# An antibody Fv against an ArnR1-like winged helix domain

The starting design is an antibody Fv set against the ArnR1-like winged helix-turn-helix domain-containing protein of Candidatus Methanomassiliicoccus intestinalis.

Target sequence: MTETYFDRLVKDVLLVINNHPGCCSYTDLLDYAGSKNISEGGLGSVLSHLSLMEFVTVSEKTVYKITAKGTMHLRKCRALPDNQTKLDFLEGL

Starting Fv: VH: QVQLQQSGTELKKPGASVKISCKATGYTFTDYKMEWIKQRPGHGLEWIGEIFLRRGTINYNENFKGKATFTANTSSNTVYMQLSSLTSEDSAVYYCARGEFPYGLDYWGQGTLVTVSA VL: DIVMTQSQKFMSTSVGDRVSVTCKASQNLVYNVAWYQEKPGQSPKTLIYSALKRASGVPDRFTGSASGTDFTLTITNVQSEDLAEYFCQQRFDDPITFGGGTKLEIK

The two are predicted to dock like this:
């Protein structure tokens, strides 16, 4: 499998959002990006992708939350346990 | 309901300065960027810069450094832009607009016309 | 600076037509493009963000697309109220830059 740098960033940022349910703000994501030497533009491209794929939603307080589609994506990338992927698919129906 | 209310029309002479206000209501003012846009007939839209109070950052377009200065009053939810050493090239409509992530300007002020003439 | 080029400054169309407004970026952008509509006497309004996604309340007849450095706003079933100037904008790198605008006239 050939994973691009962008695909890796998408996975990594989505994991950060998944691991901070209900409290992952844009400011928190900027801090994360800075710690990983990711530019604001690069973070922006990733967050745009996540929103377009419906892997996340954004509240009025700029808080990011993962969706069932986002969780399924993480499992397809083997970032989360396989058993959860089956349950997420059934819940998505 | 998000609303951005700008100060009124300004008529100035060359060499003067002007301060435009943008009052934000209906949201947590510090959680979003406020951006400033210049519009001249025939020149389209130019980004002047942005202020992001939660992070304490201000970024200017290089073309407007020394021309534009952003300040804010958090108790009144108001951002200001001052334009210095006015010339006829500063005659324009100026907009404040809220930067929404992921990457757009979702609410715009009504615009402030600045006219610079001798 | 990233240059956004809208090569057509004026376009003329008729009610019910399909029209495409194009914008070319001076470098590869992934999603960091927005489209704005400015009707006469009104403030600009966001139509499309992240290159492809309609803003809330924007009719389905407005769509955004991207291919390499080419970005397109397509309006199907053009209505008389679509008389406006349309701007693309990149938001990838500072300074944020706009295209020069495309004025759409309805015959």

Residues are numbered sequentially along each chain, without an antibody numbering scheme. The light chain lies along the target helix running from E40 to L52. The heavy chain covers target Y26 and T27, reaches toward E60 and T62, and forms salt bridges from its K33 and R55 to target E40 and D31, respectively.

All structures here are computed, and each outcome reflects a model's rating of the predicted interface rather than a measurement. Each candidate is built from and compared with the reference, the best design so far.

## The light-chain loops and CDR-H3

Light-chain A51→V is predicted to boost binding, and this candidate becomes the reference. Neither alanine nor valine at this CDR-L2 position keeps in touch with the target, so the contacts do not explain the gain.

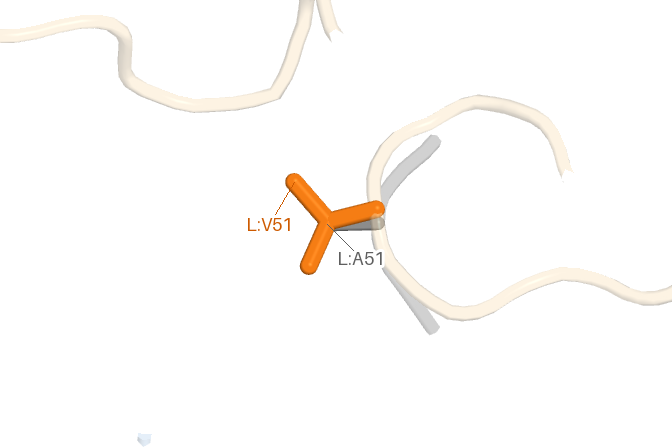
Light-chain A51→V, with no target residue near enough to draw; close-ups show old side chains in gray, new ones in orange and target residues in blue. Throughout, dashed lines are the polar contacts of just the one model drawn; the description keeps to bonds found in a majority of the models.

With light-chain V30→L/F92→R, predicted binding is weaker, and the pair is dropped. In CDR-L1, leucine reaches target F6 where valine only grazed S45. In CDR-L3, arginine stays against target G41 and adds a hydrogen bond to S39. New contacts do not guarantee a gain, and neither mutation can be singled out.

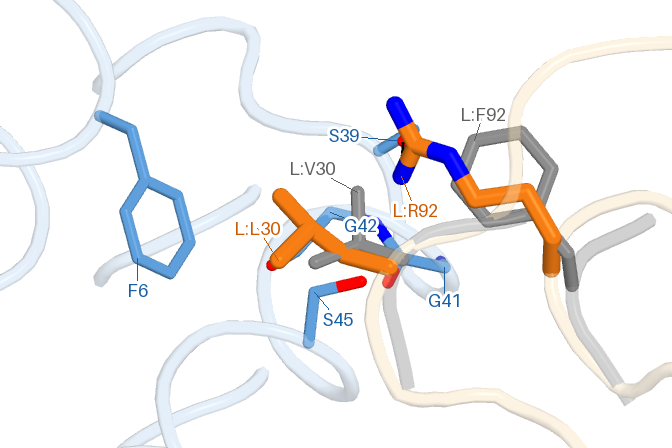
Light-chain V30→L/F92→R with target F6, S39, G41 and S45.

Heavy-chain F101→D/light-chain S50→Y brings a large predicted loss and is discarded. The model cannot place this candidate reliably. In the reference, F101 rests against target Y26 and E40, and S50 hydrogen-bonds to target S48. Aspartate might repel E40, or tyrosine might crowd the helix.

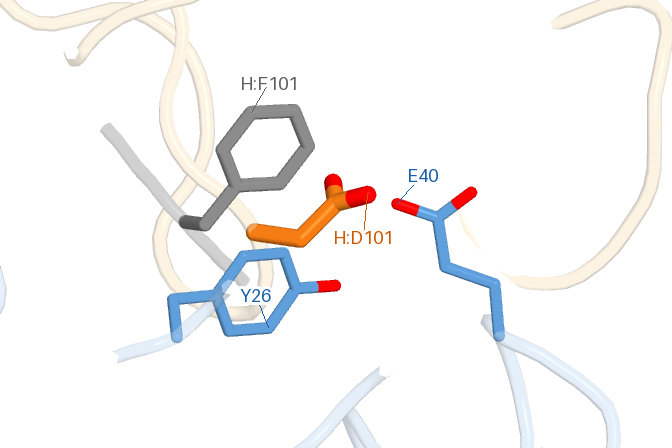
Heavy-chain F101→D, overlaid on the reference pose, with target Y26 and E40.

Heavy-chain Y103→N with light-chain L52→K/P95→T is predicted to be very harmful, so the reference stands. Again the pose is uncertain. Y103 had leaned on target S48 and hydrogen-bonded to S51, light-chain L52 had met the target's own L52, and P95 had no lasting contact. The combination hides which change matters.

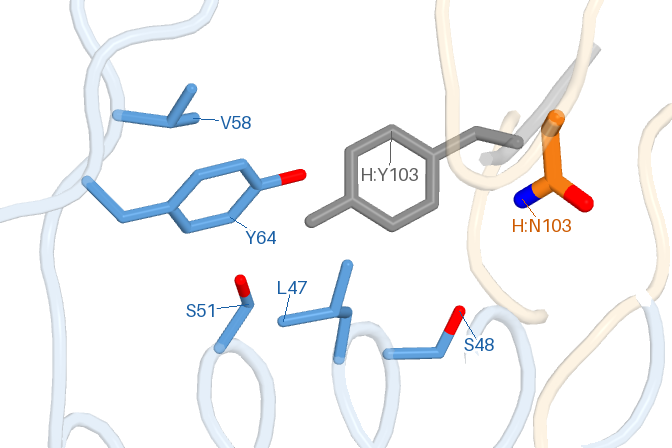
Heavy-chain Y103→N with target L47, S48, S51 and Y64.

Light-chain L52→N alone is predicted to diminish binding sharply and is set aside. The leucine-to-leucine contact gives way to an unresolved pose. Asparagine, short and polar, may offer too little hydrocarbon to sit beside target L52.

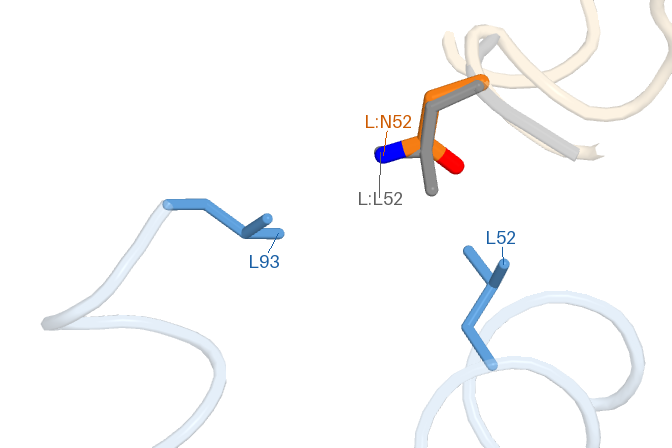
Light-chain L52→N, overlaid on the reference pose, with target L52 and L93.

Heavy-chain Y103→F is predicted to be harmless, though not helpful enough to keep. Removing the hydroxyl ends the hydrogen bond to target S51, and the ring only brushes S48 and Y64. That bond appears dispensable.

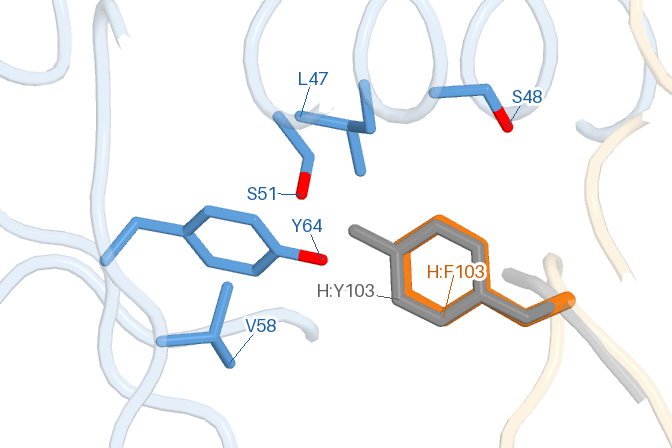
Heavy-chain Y103→F with target S48, S51 and Y64.

## CDR-H1 and the central helix

Heavy-chain Y32→R gives a predicted gain and joins the reference. Tyrosine had touched target T62 and hydrogen-bonded to the backbone of E60. Arginine keeps that bond and adds a salt bridge to E60, so a long, positive side chain plausibly suits this acidic loop residue. Light-chain Y31 also picks up contact with target F6.

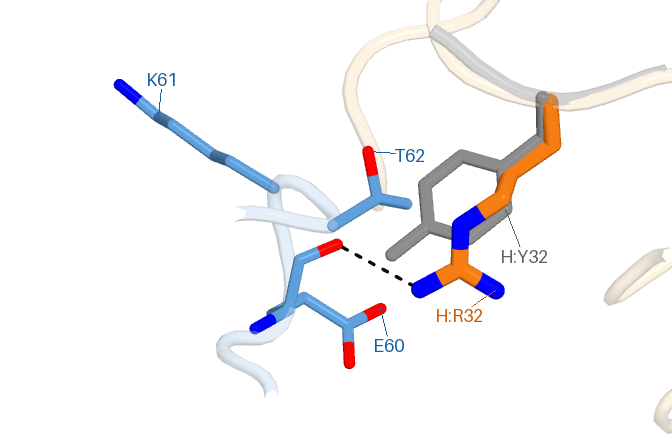
Heavy-chain Y32→R with target E60, K61 and T62.

Predicted binding is weaker with light-chain S50→M, which is not kept. Methionine lies against target S48 and L52 but gives up serine's hydrogen bond to S48, and light-chain Y31 loses F6. Together with the earlier tyrosine candidate, this suggests a place for something small and polar.

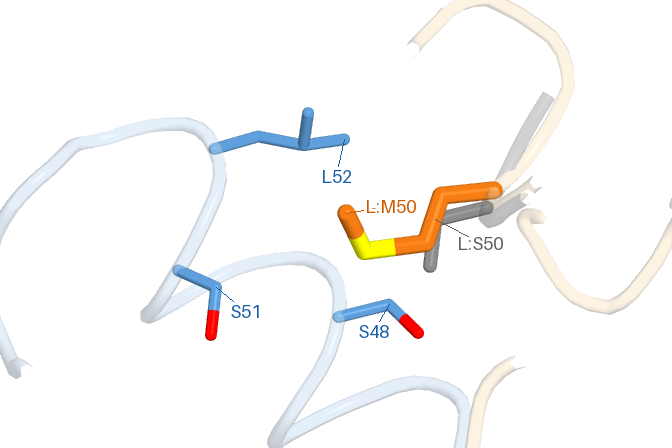
Light-chain S50→M with target S48, S51 and L52.

Heavy-chain F101→I/Y103→F with light-chain F92→M is predicted to be helpful, and all three are carried forward. Isoleucine stays on target Y26 but leaves E40. F103 keeps the ring against target L47 and S48, without the hydrogen bond that tyrosine most recently made to Y64. Methionine takes over the contact with target G41, while light-chain V30 and N32 engage S45 more closely. Y103→F alone was neutral earlier, and the credit here cannot be divided.

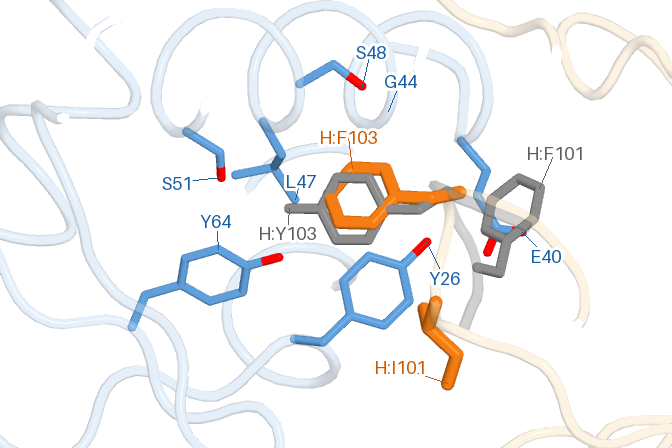
Heavy-chain F101→I/Y103→F with target Y26, E40, L47, S48 and Y64.

Heavy-chain D31→L/light-chain N32→Q makes predicted binding stronger and becomes the reference. Aspartate had only skimmed target K61 and T62, whereas leucine settles against K61, whose side chain is largely hydrocarbon. The longer glutamine trades asparagine's hydrogen bonds to target G41 and S45 for one to S48, and lies across G44 and S45. Light-chain V30 gains a backbone hydrogen bond to S45. Either mutation, or both, could be responsible.

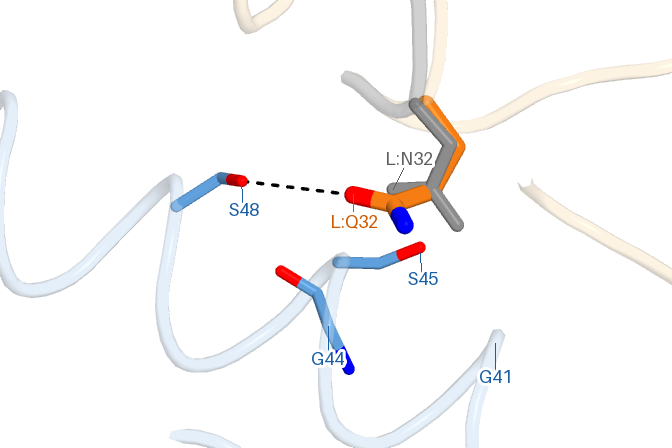
Light-chain N32→Q with target G41, G44, S45 and S48.

A large predicted loss follows light-chain Q32→E, which is rejected. No dependable pose emerges. Glutamate has nearly glutamine's shape, but it is charged and cannot donate a side-chain hydrogen bond. Burying that charge against target G44, S45 and S48 is probably costly.

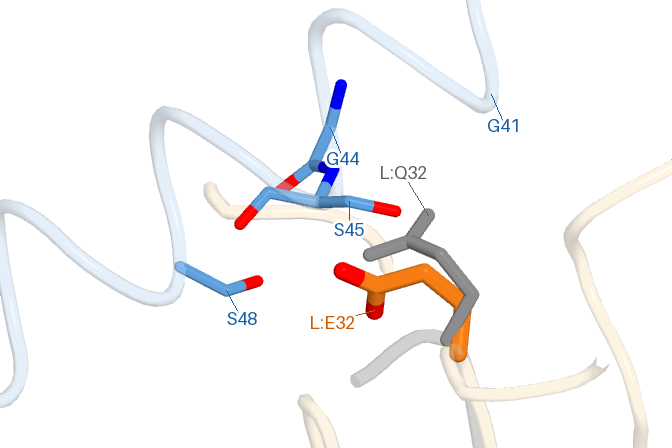
Light-chain Q32→E, overlaid on the reference pose, with target G44, S45 and S48.

Heavy-chain I101→F/P102→D with light-chain Q32→N is predicted to diminish binding greatly, and the reference holds. The model finds no convincing placement. Two of these mutations restore residues that earlier references accommodated, so suspicion falls, without proof, on aspartate. It puts a charge where proline nestled among target Y26, G44 and L47.

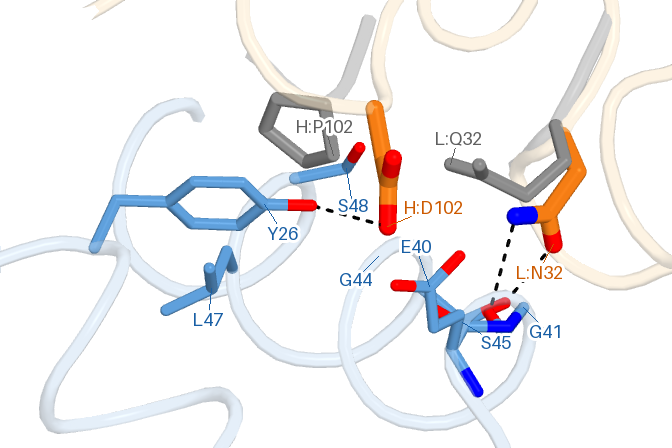
Heavy-chain P102→D and light-chain Q32→N with target Y26, G44, S45, L47 and S48.

Heavy-chain I101→L leaves predicted binding about the same, so isoleucine stays. Both residues rest against target Y26, which seems to accept a hydrophobic partner with either branching pattern.

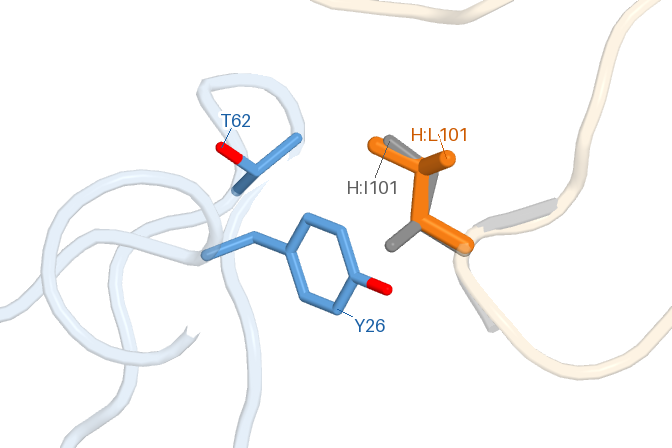
Heavy-chain I101→L with target Y26 and T62.

## Around target K61, L47 and L52

Heavy-chain L31→G is predicted to be harmful and is dropped. Without a side chain, the position no longer reaches target K61. The loss may reflect that missing contact, a more flexible CDR-H1, or both.

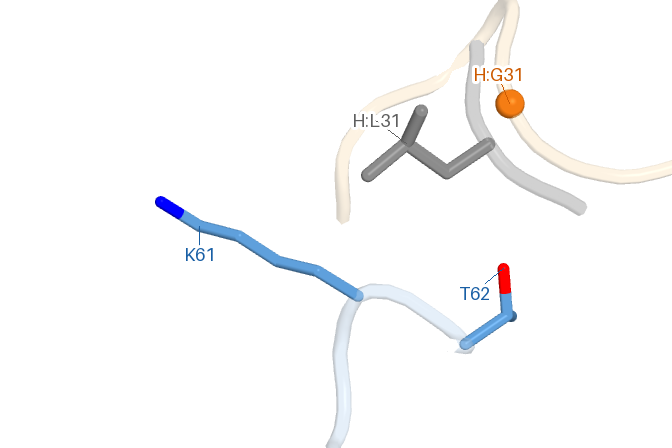
Heavy-chain L31→G with target K61 and T62.

For heavy-chain L31→Y/light-chain L52→I, predicted binding is essentially unchanged, and neither is adopted. Tyrosine maintains the contact with target K61, and isoleucine the one with target L52. Both sites appear to tolerate other hydrophobic shapes, although opposing effects could cancel.

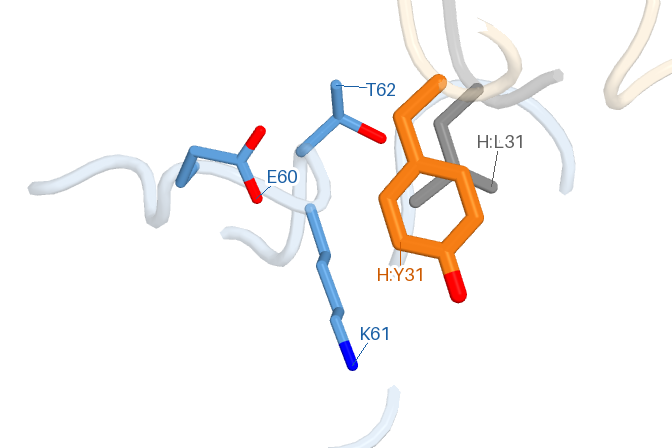
Heavy-chain L31→Y with target E60, K61 and T62.

Heavy-chain L31→D/P102→L with light-chain M92→F makes predicted binding much weaker and is discarded. The Fv shifts on the target. Leucine 102 leaves target Y26 and G44 for a spot among L47, S48, V58 and Y64. Aspartate meets target T27 instead of K61, and phenylalanine makes only glancing contact with G41 and S45. Heavy-chain F52 moves from target Y26 to L30, and R55 loses its hydrogen bond to the T27 backbone. The other two mutations are reversions, so losing proline is a plausible but unisolated cause.

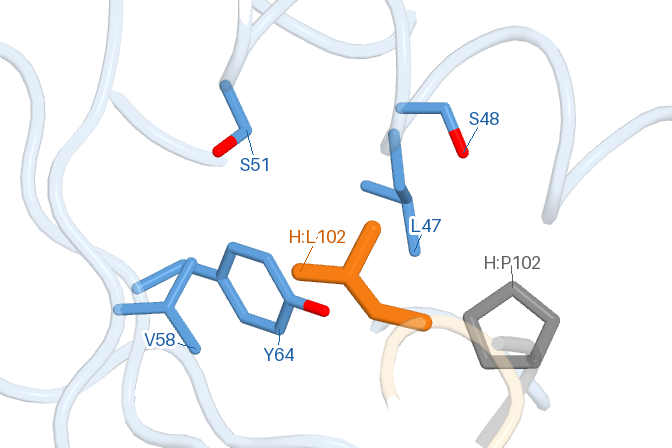
Heavy-chain P102→L, with the reference Fv overlaid on the new pose, beside target L47, S48, V58 and Y64.

On its own, heavy-chain P102→K yields a predicted loss, and proline is retained. Lysine gives up target Y26, G44 and L47 for contact with Y64 and a backbone hydrogen bond to S48, while heavy-chain F103 loses S48. Every candidate replacing this proline fares worse, suggesting that its compact ring fits the site or holds CDR-H3 in shape.

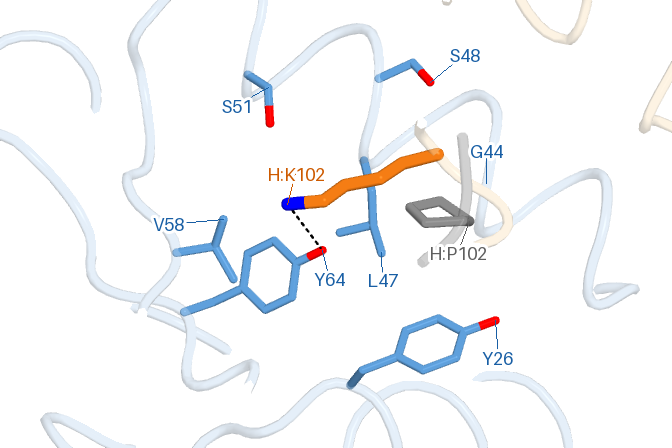
Heavy-chain P102→K with target Y26, G44, L47, S48 and Y64.

Light-chain L52→K is predicted to be harmless but is not adopted. Contact with target L52 becomes faint, while heavy-chain F52 gains target L30. Lysine's long hydrocarbon stem may serve where asparagine could not, though the reference has also changed since then. This tolerance hints that the earlier triple containing lysine suffered from its other mutations.

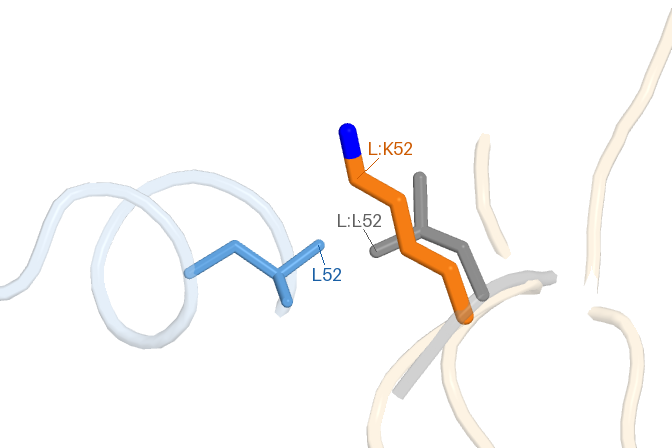
Light-chain L52→K with target L52.

## The assembled interface

The best design carries heavy-chain D31→L/Y32→R/F101→I/Y103→F and light-chain N32→Q/A51→V/F92→M. Its predicted binding is much stronger than that of the starting Fv, and its interface is modelled with confidence.

Final Fv: VH: QVQLQQSGTELKKPGASVKISCKATGYTFTLRKMEWIKQRPGHGLEWIGEIFLRRGTINYNENFKGKATFTANTSSNTVYMQLSSLTSEDSAVYYCARGEIPFGLDYWGQGTLVTVSA VL: DIVMTQSQKFMSTSVGDRVSVTCKASQNLVYQVAWYQEKPGQSPKTLIYSVLKRASGVPDRFTGSASGTDFTLTITNVQSEDLAEYFCQQRMDDPITFGGGTKLEIK

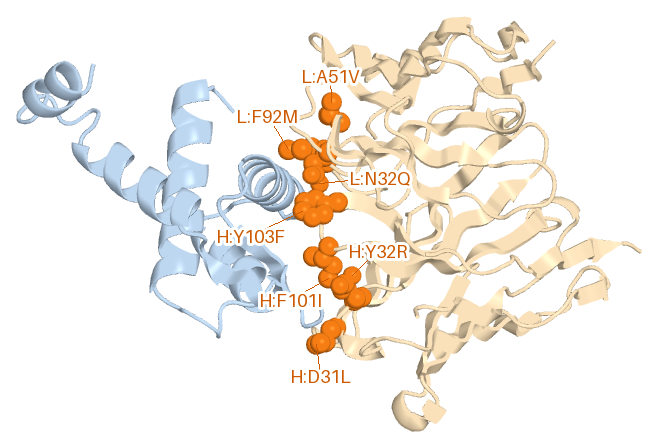
The final complex, with the target in pale blue, the Fv in pale orange and side chains that differ from the start as orange spheres.

The predictions favor a hydrophobic CDR-H3 over target Y26, G44, L47 and S48: isoleucine or leucine at heavy-chain 101, proline at 102 and an aromatic ring at 103. Along the same helix, they favor neutral hydrogen-bonding partners for target S48, namely glutamine at light-chain 32 and serine at 50. Light-chain V30 and M92 cover target S45 and G41, and hydrocarbon at light-chain 52 suits target L52. Valine at light-chain 51 is favored without any direct contact.

Near the target's E60–T62 stretch, the predictions favor leucine or perhaps tyrosine at heavy-chain 31, and arginine at 32, although the final model shows that arginine against T62 without its earlier salt bridge. Heavy-chain K33 and R55 keep their salt bridges, heavy-chain F52 lies on target Y26, and light-chain Y31 spans target F6 to L52, but none of these was varied.

The predictions disfavor replacing heavy-chain P102, glycine at heavy-chain 31, bulk at light-chain 50 and asparagine at light-chain 52. They also argue against negative charge in the center of the interface, most clearly at light-chain 32 and more tentatively at heavy-chain 101 and 102.